Shaping a nanobody against a Serratia transcriptional regulator

A lone tryptophan, the only one in the target chain, sits on a strand beside a helix rich in aliphatic side chains, with charged residues nearby. This is the site our nanobody addresses on a transcriptional regulator from Serratia, possibly one domain of it. The structures and binding effects here are all model predictions, and none is an experimental finding.

The target sequence is: MKALIGVMPEELIRKRILAIAKGEYQPQEREPKVWFTSMIALAQVLSNENIALLRLIDTARPETISQLAELSGRQVSNLSTTLKTLSGHGLVALEKQGRSVKPRALFTDFEIIVDQKLNARFSAA

The starting nanobody is: QVQLVESGGGSVQAGGSLRLSCAASGTTDIINTMGWFRQAPGKEREGVAALYLKFDVPYYADSVKGRFTVSLDNAKNTVYLQMNSLKPEDTALYYCAATSNLFSLSLRPEDYHYWGQGTQVTVSA

Backbone model:
């Protein structure tokens, strides 16, 4: 599943959210659904290693974080931190299954858009 | 590892009011938007209201605008839906939902990753 990723400063994201709430803007289907506040923030989260992790989760479908740690060769504590970060960006869902947590990759492929026209739309407001 | 529990449903005569509550627990710091959805018998689940938590920005379906108010109690990790001027067509099972998507202020069920079990609201003529 492919994510369309946008980059927009936090103050513009706030203006976009307000415009949606006021009915002044409706997101289009091809508009990004995952956002980062900067290219640096994006690069820190969507490293090659983390993209490979998302694809591993999608293909191997581990039942627990411990199973994913075995499959990925990462320490459980490091993996838990990474999964929380990915989940906060809408890239992973963490699903409770009894006493354990099952990770689910929401996206495995990415298209990154830095769209000056879209950002400019909210800068004048 | 996000759990949502709704409460406050019940029966009321047309013109009456109810307040629904949704208590979030678990790793709630990853939640960016909470939404209220409803499903009447034989119908599709539809969005009612959403709240972007960080900026406290609400968004409403046209059918409830002016009658329903969504709000947040940050101290209790609880989102409320105040429903005023209730009509028989508001009768439905009401669900709380949440998403970690950074830009999501949406009434589409597919944009939400965490769901409660629902609370029944019945409005008699």
């Amino acid at each position: 599943m492919k994510a369309l990723i946008g980059v927009m400063p936090e103050e513009l994201i706030r203006k976009r959210i307000l415009a949606i709430a006021k009915g002044e803007y409706q997101p289009q289907e091809r508009e990004p659904k995952v956002w980062f506040t900067s290219m640096i923030a994006l690069a820190q989260v969507l490293s090659n290693e983390n993209i490979a992790l998302l694809r591993l989760i999608d293909t191997a479908r581990p039942e627990t974080i411990s199973q994913l740690a075995e499959l990925s060769g990462r320490q459980v504590s490091n993996l838990s931190t990474t999964l929380k970060t990915l989940s906060g960006h809408g890239l992973v869902a963490l699903e409770k299954q009894g006493r354990s947590v099952k990770p689910r990759a929401l996206f495995t492929d990415f298209e990154i858009i830095v769209d000056q026209k879209l950002n400019a739309r909210f800068s004048a407001a | 590892q996000v759990q949502l529990v709704e409460s406050g449903g019940g029966s009321v005569q047309a013109g009456g009011s109810l307040r629904l509550s949704c208590a979030a627990s678990g790793t709630t710091d990853i939640i960016n938007t909470m939404g209220w959805f409803r499903q009447a018998p034989g119908k599709e689940r539809e969005g009612v209201a959403a709240l972007y938590l960080k900026f406290d920005v609400p968004y409403y379906a046209d059918s409830v605008k002016g009658r329903f108010t969504v709000s947040l109690d940050n101290a209790k990790n609880t989102v409320y839906l105040q429903m005023n001027s209730l009509k028989p067509e508001d009768t439905a099972l009401y669900y709380c939902a949440a998403t970690s998507n950074l830009f999501s202020l949406s009434l589409r069920p597919e944009d939400y990753h965490y769901w409660g079990q629902g609370t029944q609201v019945t409005v008699s003529a």

At the outset, the binder's CDR1 loop meets target Lys84 and Gly88, CDR2 lies along the target helix from Glu10 to Ala21, and CDR3 reaches both that helix and the tryptophan, Trp35. We compare each candidate with the baseline, the best design so far.

What happens with V57T + L102Y, in CDR2 and CDR3? The pair is predicted to be neutral, so the baseline stays. Binder Thr57 keeps valine's contact with target Ile17 but loses Leu18, while Tyr102 leaves target Trp35 and only grazes Gly88. The backbone hydrogen bond between binder Gln1 and target Leu94 also goes. The contacts do not explain why these losses cost so little.

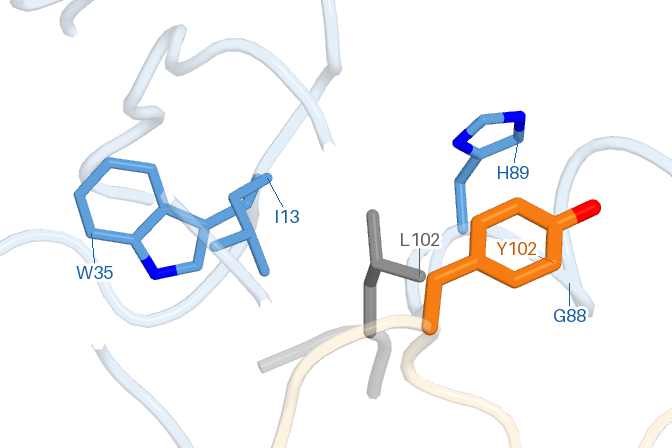
L102Y near target Ile13, Trp35, Gly88 and His89, with the old side chain gray, the new one orange and target residues blue. Each close-up shows one of several predicted models, with close polar atoms joined by dashes; the text goes by what most predictions agree on, which may be fewer bonds.

What does S100L do in CDR3? It is predicted to be beneficial and becomes the baseline. The serine hydrogen-bonds to the backbone of target Ser87, whereas leucine lightly brushes Ser87 through Gly90, Val92 and Ala93. Binder Leu102 loses its contact with target Trp35. Perhaps covering more surface with a nonpolar side chain outweighs those losses.

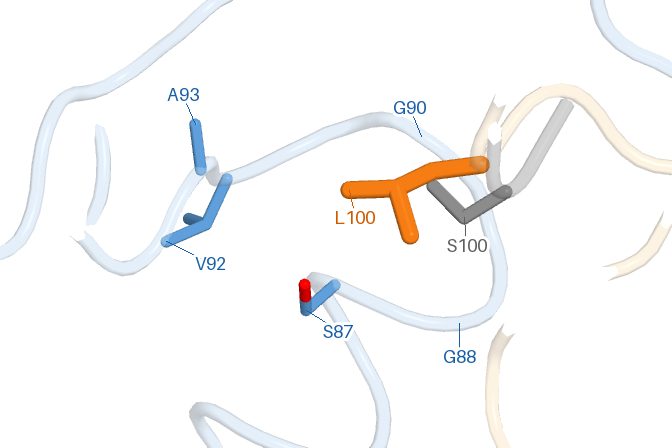
S100L beside target Ser87, Gly88, Gly90, Val92 and Ala93.

How about L105V + H113L, both in CDR3? This candidate is predicted to be deleterious. Binder position 105 shifts from target Ile17 and Ala21 to Ile20 and Ala21, while position 113 rests against target Leu106 either way. Despite some new contacts elsewhere, the salt bridge from binder Asp29 to target Lys84 disappears, as does other packing. The shorter valine may fit the helix less well, but either mutation could be responsible.

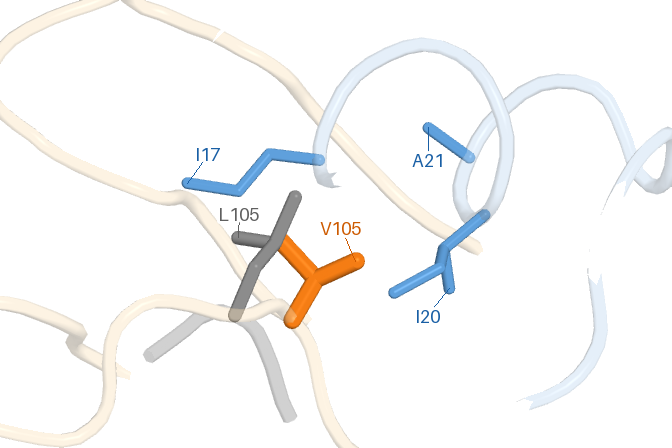
L105V with target Ile17, Ile20 and Ala21.

Suppose we make S104K in CDR3: what follows? The mutation is predicted to be strongly deleterious. The serine only skims target Ile17, and with lysine the binder can no longer be placed reliably. A long, charged side chain may be hard to accommodate beside that hydrophobic residue.

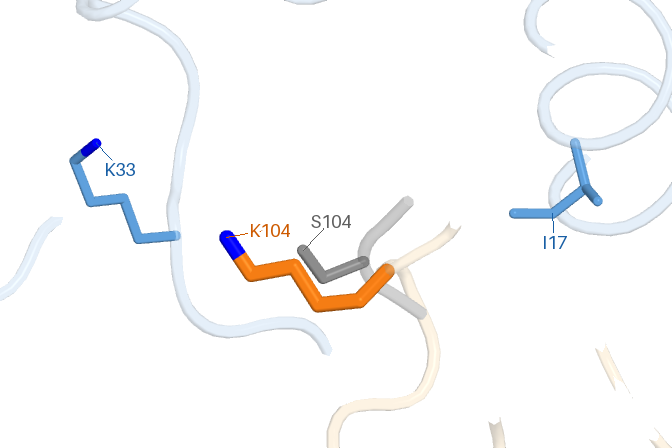
S104K with target Ile17 and Lys33.

What would you expect from L100E + R108W in the same loop? Together they are predicted to be strongly deleterious. In the baseline, binder Leu100 lies lightly over an uncharged patch, and Arg108 sits near the like charge of target Lys33. The candidate has no dependable bound arrangement. Burying glutamate or adding tryptophan's bulk could outweigh any relief of repulsion, though we cannot separate the two.

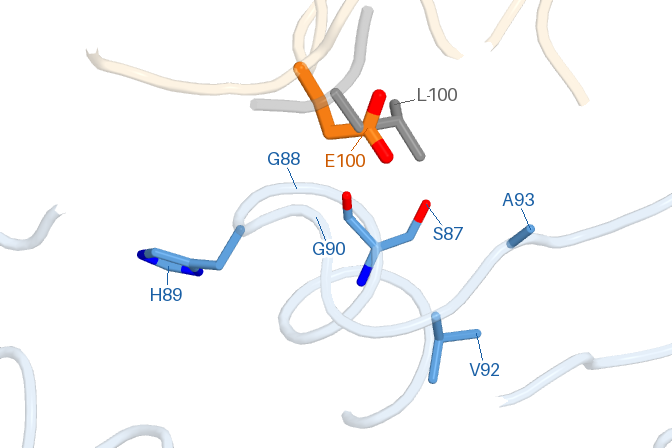
L100E with target Ser87, Gly88, His89, Gly90, Val92 and Ala93.

What comes of adding a hydroxyl in CDR2 with F55Y? The predicted effect is beneficial, and we carry it forward. Phenylalanine leans on target Arg14; tyrosine keeps that contact, reaches Ile17 and hydrogen-bonds to Glu10. Binder Leu100 also settles against target Ala93. Tyrosine seems to suit a spot where nonpolar surface adjoins a carboxylate.

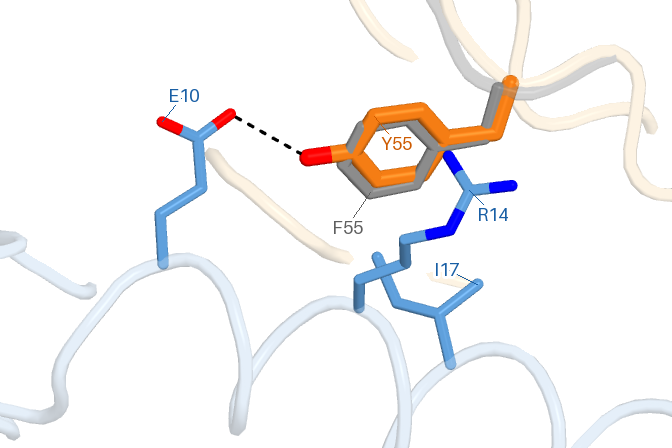
F55Y beside target Glu10, Arg14 and Ile17.

And Y55L at that same position? It is predicted to be deleterious. Leucine retains target Arg14 but gives up Ile17 and the hydrogen bond to Glu10. Binder Lys54 loses its salt bridge to target Glu10 too, suggesting that the tyrosine helps position its neighbor.

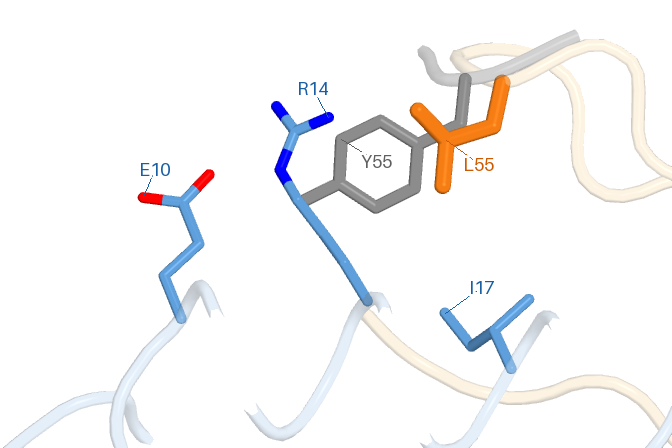
Y55L beside target Glu10, Arg14 and Ile17.

Turning to CDR1, how does I30D fare? This mutation is predicted to be strongly deleterious. Isoleucine nestles against target Lys84 and Gly88, while aspartate merely grazes Gly88. You might expect an acid to pair with the lysine, but no such pair forms, and the existing salt bridge from binder Asp29 breaks. Nonpolar packing here may support that bridge.

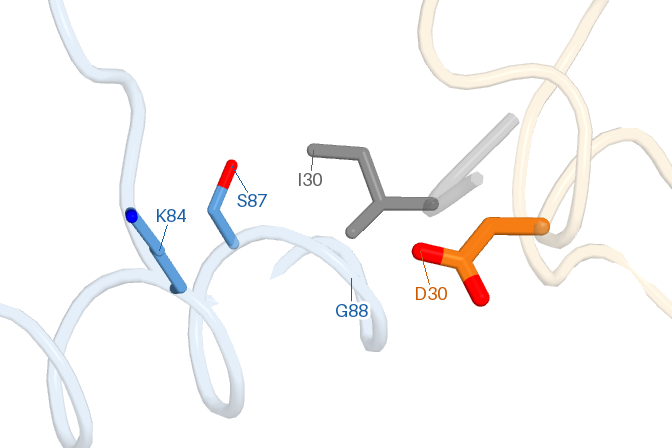
I30D with target Lys84, Ser87 and Gly88.

What, then, of I30L? It too is predicted to be strongly deleterious. Leucine makes only glancing contact with target Lys84, and binder Asp29 again loses its salt bridge. Since leucine and isoleucine are isomers, hydrophobicity alone seems insufficient: the branch close to isoleucine's backbone probably matters.

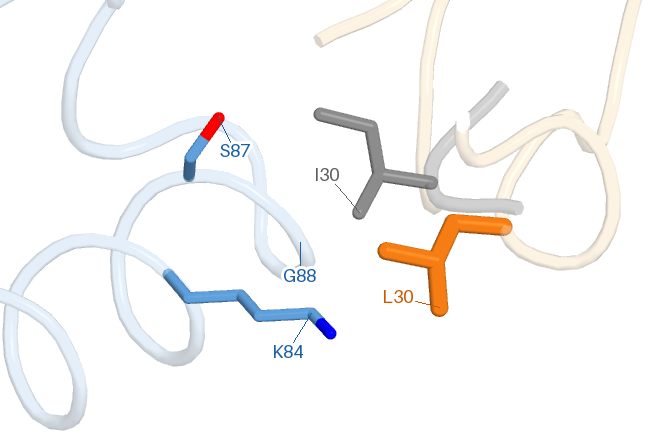
I30L with target Lys84, Ser87 and Gly88.

Back in CDR3, where does L105S take us? The prediction is a strongly deleterious change. Leucine covers target Ile17, Ile20 and Ala21, and with serine no trustworthy complex emerges. A small polar side chain presumably leaves this greasy helix face without a partner.

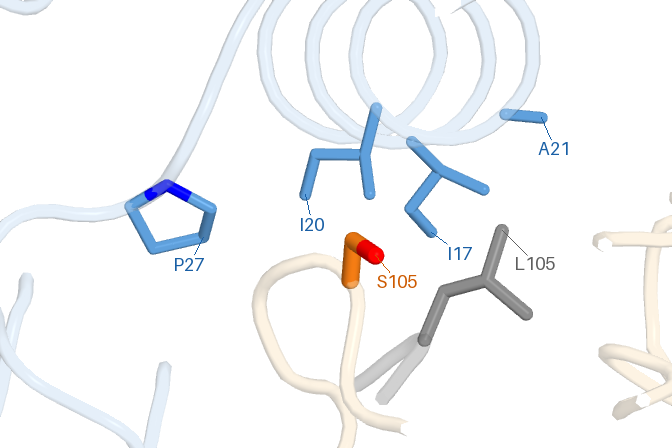
L105S laid onto the earlier design's pose, with target Ile17, Ile20, Ala21 and Pro27.

How do N101L + F103Y work out in CDR3? They are predicted to be beneficial, and both join the baseline. Binder position 101 remains a light contact, extending from target Lys33 to Val34 and Gly90. Binder Tyr103 preserves phenylalanine's packing against target Ile13, Trp35 and Thr37 and adds Ile17. Broader coverage may explain the gain, but neither mutation can claim it alone.

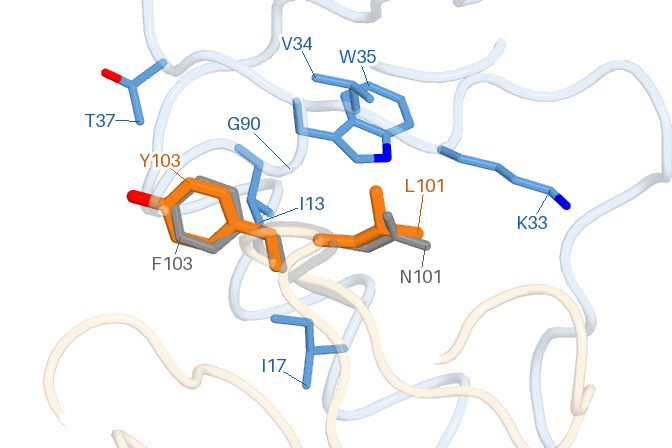
N101L + F103Y with target Ile13, Ile17, Lys33, Val34, Trp35, Thr37 and Gly90.

What is your guess for P58R + L100M, spanning CDR2 and CDR3? The combination is predicted to be deleterious. Binder position 58 hardly meets target Ala21 with either side chain. Binder Leu100 by now has a backbone hydrogen bond to target Gly90 and rests on Ala93; methionine trades both for contact with Ser87. That trade may be costly, as may losing proline's rigidity.

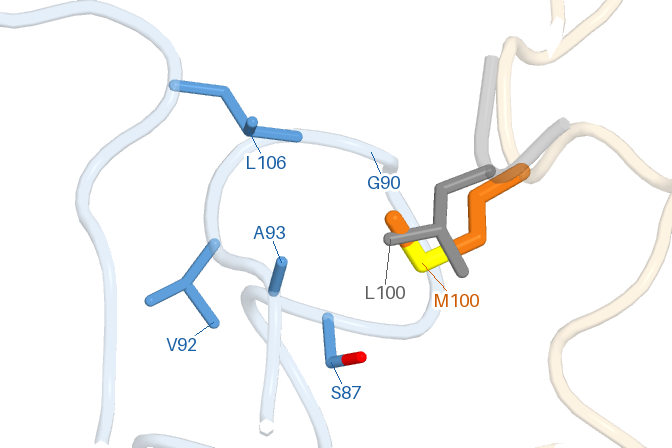
L100M with target Ser87, Gly90, Val92, Ala93 and Leu106.

And Y52N + T99S, in the same two loops? This pair is predicted to be beneficial and gives us a new baseline. Binder Tyr52 presses on target Ile17, which asparagine scarcely reaches, and position 99 has no lasting target contact before or after. The gains lie elsewhere: binder Asn32 hydrogen-bonds to the backbone of target Gly88, while binder Ile30 and Gln1 pack against target Ser87 and Leu94, respectively. The smaller side chains may let the nanobody seat itself differently.

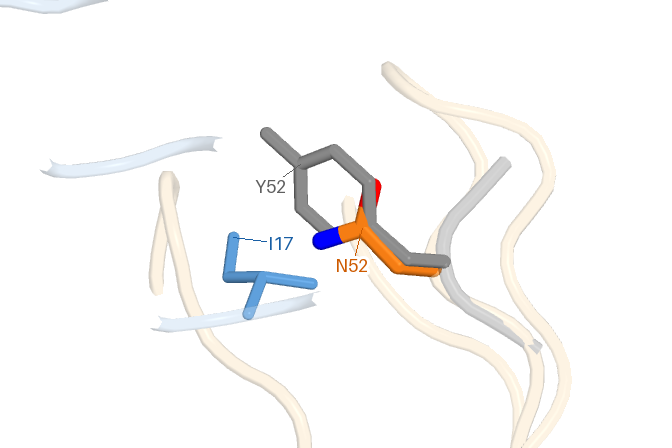
Y52N beside target Ile17.

What if we make D29S + S99T, changing CDR1 and restoring the CDR3 threonine? The candidate is predicted to be deleterious. Binder Asp29's salt bridge with target Lys84 dwindles to a faint serine contact, while position 99 still makes no steady contact. Losing the charge pair is a plausible cause, although an indirect effect of threonine remains possible.

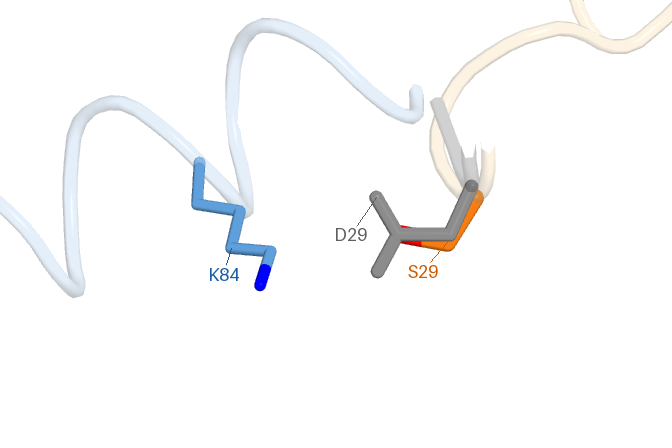
D29S beside target Lys84.

How does CDR3 respond to Y103M? The mutation is predicted to be deleterious. Methionine keeps tyrosine's contacts with target Ile13 and Thr37 but loses Trp35. Binder Leu102 picks up packing and a backbone hydrogen bond with that tryptophan, apparently without making up the difference. An aromatic ring seems better suited to this spot than a flexible chain.

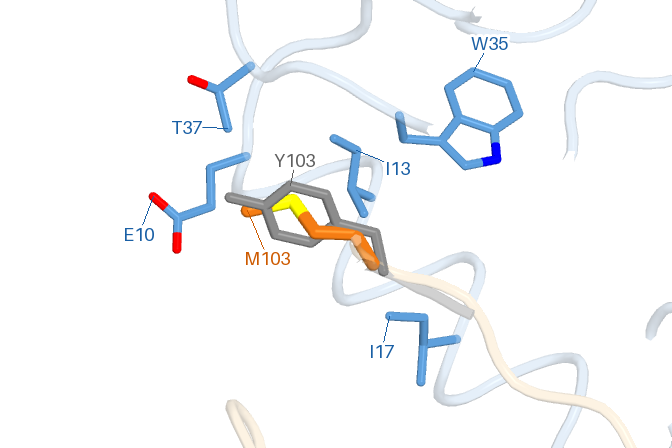
Y103M with target Glu10, Ile13, Ile17, Trp35 and Thr37.

At the end of CDR3, what does Y114H do? Its predicted effect is deleterious. Tyrosine hydrogen-bonds to the backbone of target Leu94, which histidine only brushes, and binder Ile30 loses contact with target Ser87. Histidine can donate a hydrogen bond, but probably lacks the reach here.

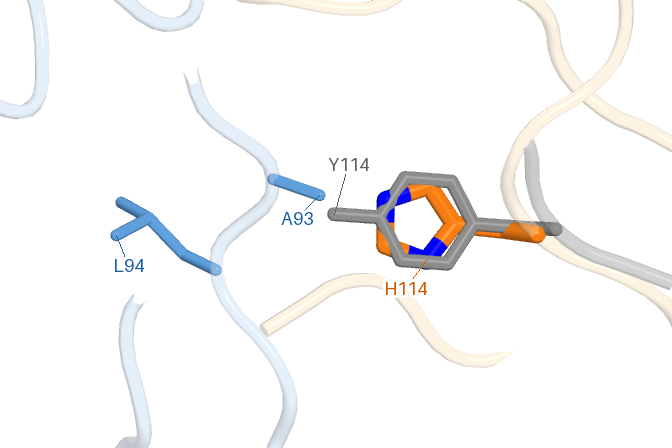
Y114H beside target Ala93 and Leu94.

What about Y55L + L102A, in CDR2 and CDR3? These mutations are predicted to be strongly deleterious. Binder Leu55 still lies against target Arg14 and Ile17, but target Glu10 loses both the tyrosine hydrogen bond and its salt bridge with binder Lys54. Binder position 102 goes from skimming target Gly88 and His89 to skimming Lys33, Trp35 and Gly88. Alanine may add to the penalty seen with Y55L alone, though the baseline has also changed since then.

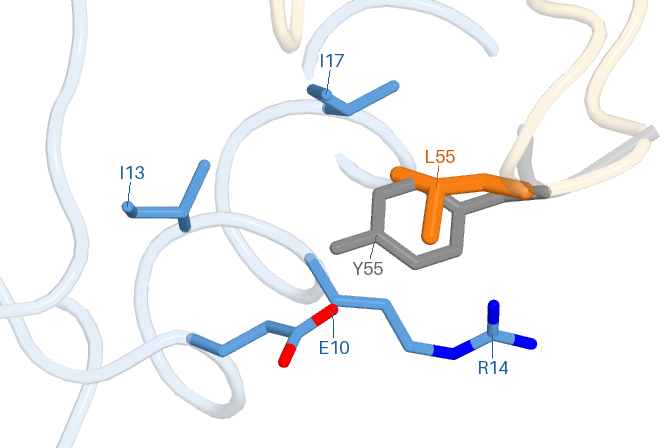
Y55L with target Glu10, Ile13, Arg14 and Ile17.

Where would you place Y55G + L105F, again in CDR2 and CDR3? The pair is predicted to be strongly deleterious. In the baseline, binder Tyr55 engages target Glu10, Arg14 and Ile17, and binder Leu105 covers target Ile17 and Ala21. The candidate cannot be positioned with any confidence. Glycine removes a side chain from that helix face and phenylalanine may crowd it, but their shares are unknown.

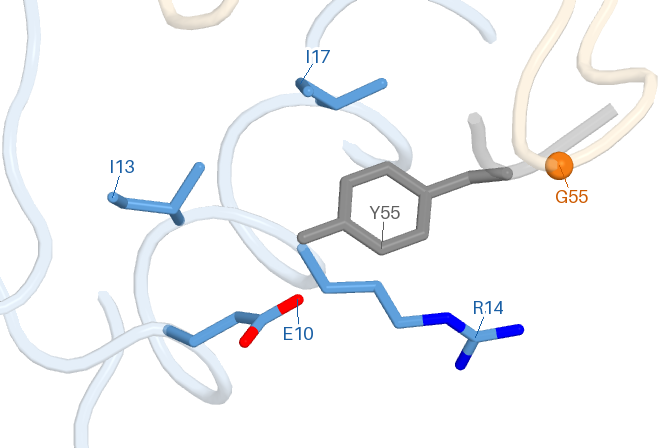
Y55G laid onto the earlier design's pose, with target Glu10, Ile13, Arg14 and Ile17.

The best design overall carries Y52N + F55Y + T99S + S100L + N101L + F103Y. It is predicted to be a large improvement on the start, and its interface is modelled with confidence.

Its sequence is: QVQLVESGGGSVQAGGSLRLSCAASGTTDIINTMGWFRQAPGKEREGVAALNLKYDVPYYADSVKGRFTVSLDNAKNTVYLQMNSLKPEDTALYYCAASLLLYSLSLRPEDYHYWGQGTQVTVSA

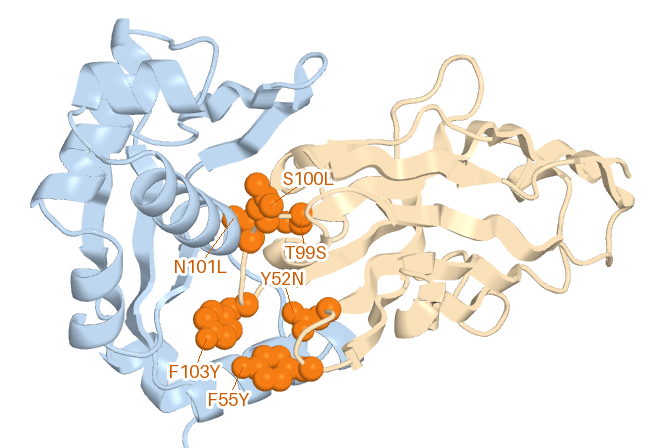
The whole final complex, with the target pale blue, the binder pale orange and side chains that differ from the start as orange spheres.

So what does this target want from a binder? Along the target helix from Glu10 to Ala21, the predictions favor nonpolar coverage with polar partners for the glutamate. Binder Tyr55 supplies both, Lys54 adds a salt bridge, and Val57, Tyr59 and Leu105 cover the aliphatic face. Against target Trp35, they favor an aromatic ring at binder position 103.

Around target Lys84 through Leu94, the predictions favor an acid at binder position 29, isoleucine specifically at 30, leucine at 100 and a tyrosine at 114 that reaches the target backbone. Binder Asn52, Ser99 and Leu101 belong to the favored design, but their separate contributions are unresolved.

The predictions argue against replacing binder Ile30 even with its isomer, giving up the tyrosines at 55, 103 or 114 for the smaller or nonaromatic residues tried, and putting lysine at 104 or serine at 105. More tentatively, because those mutations come in pairs, they also disfavor glutamate or methionine at 100 and valine or phenylalanine at 105.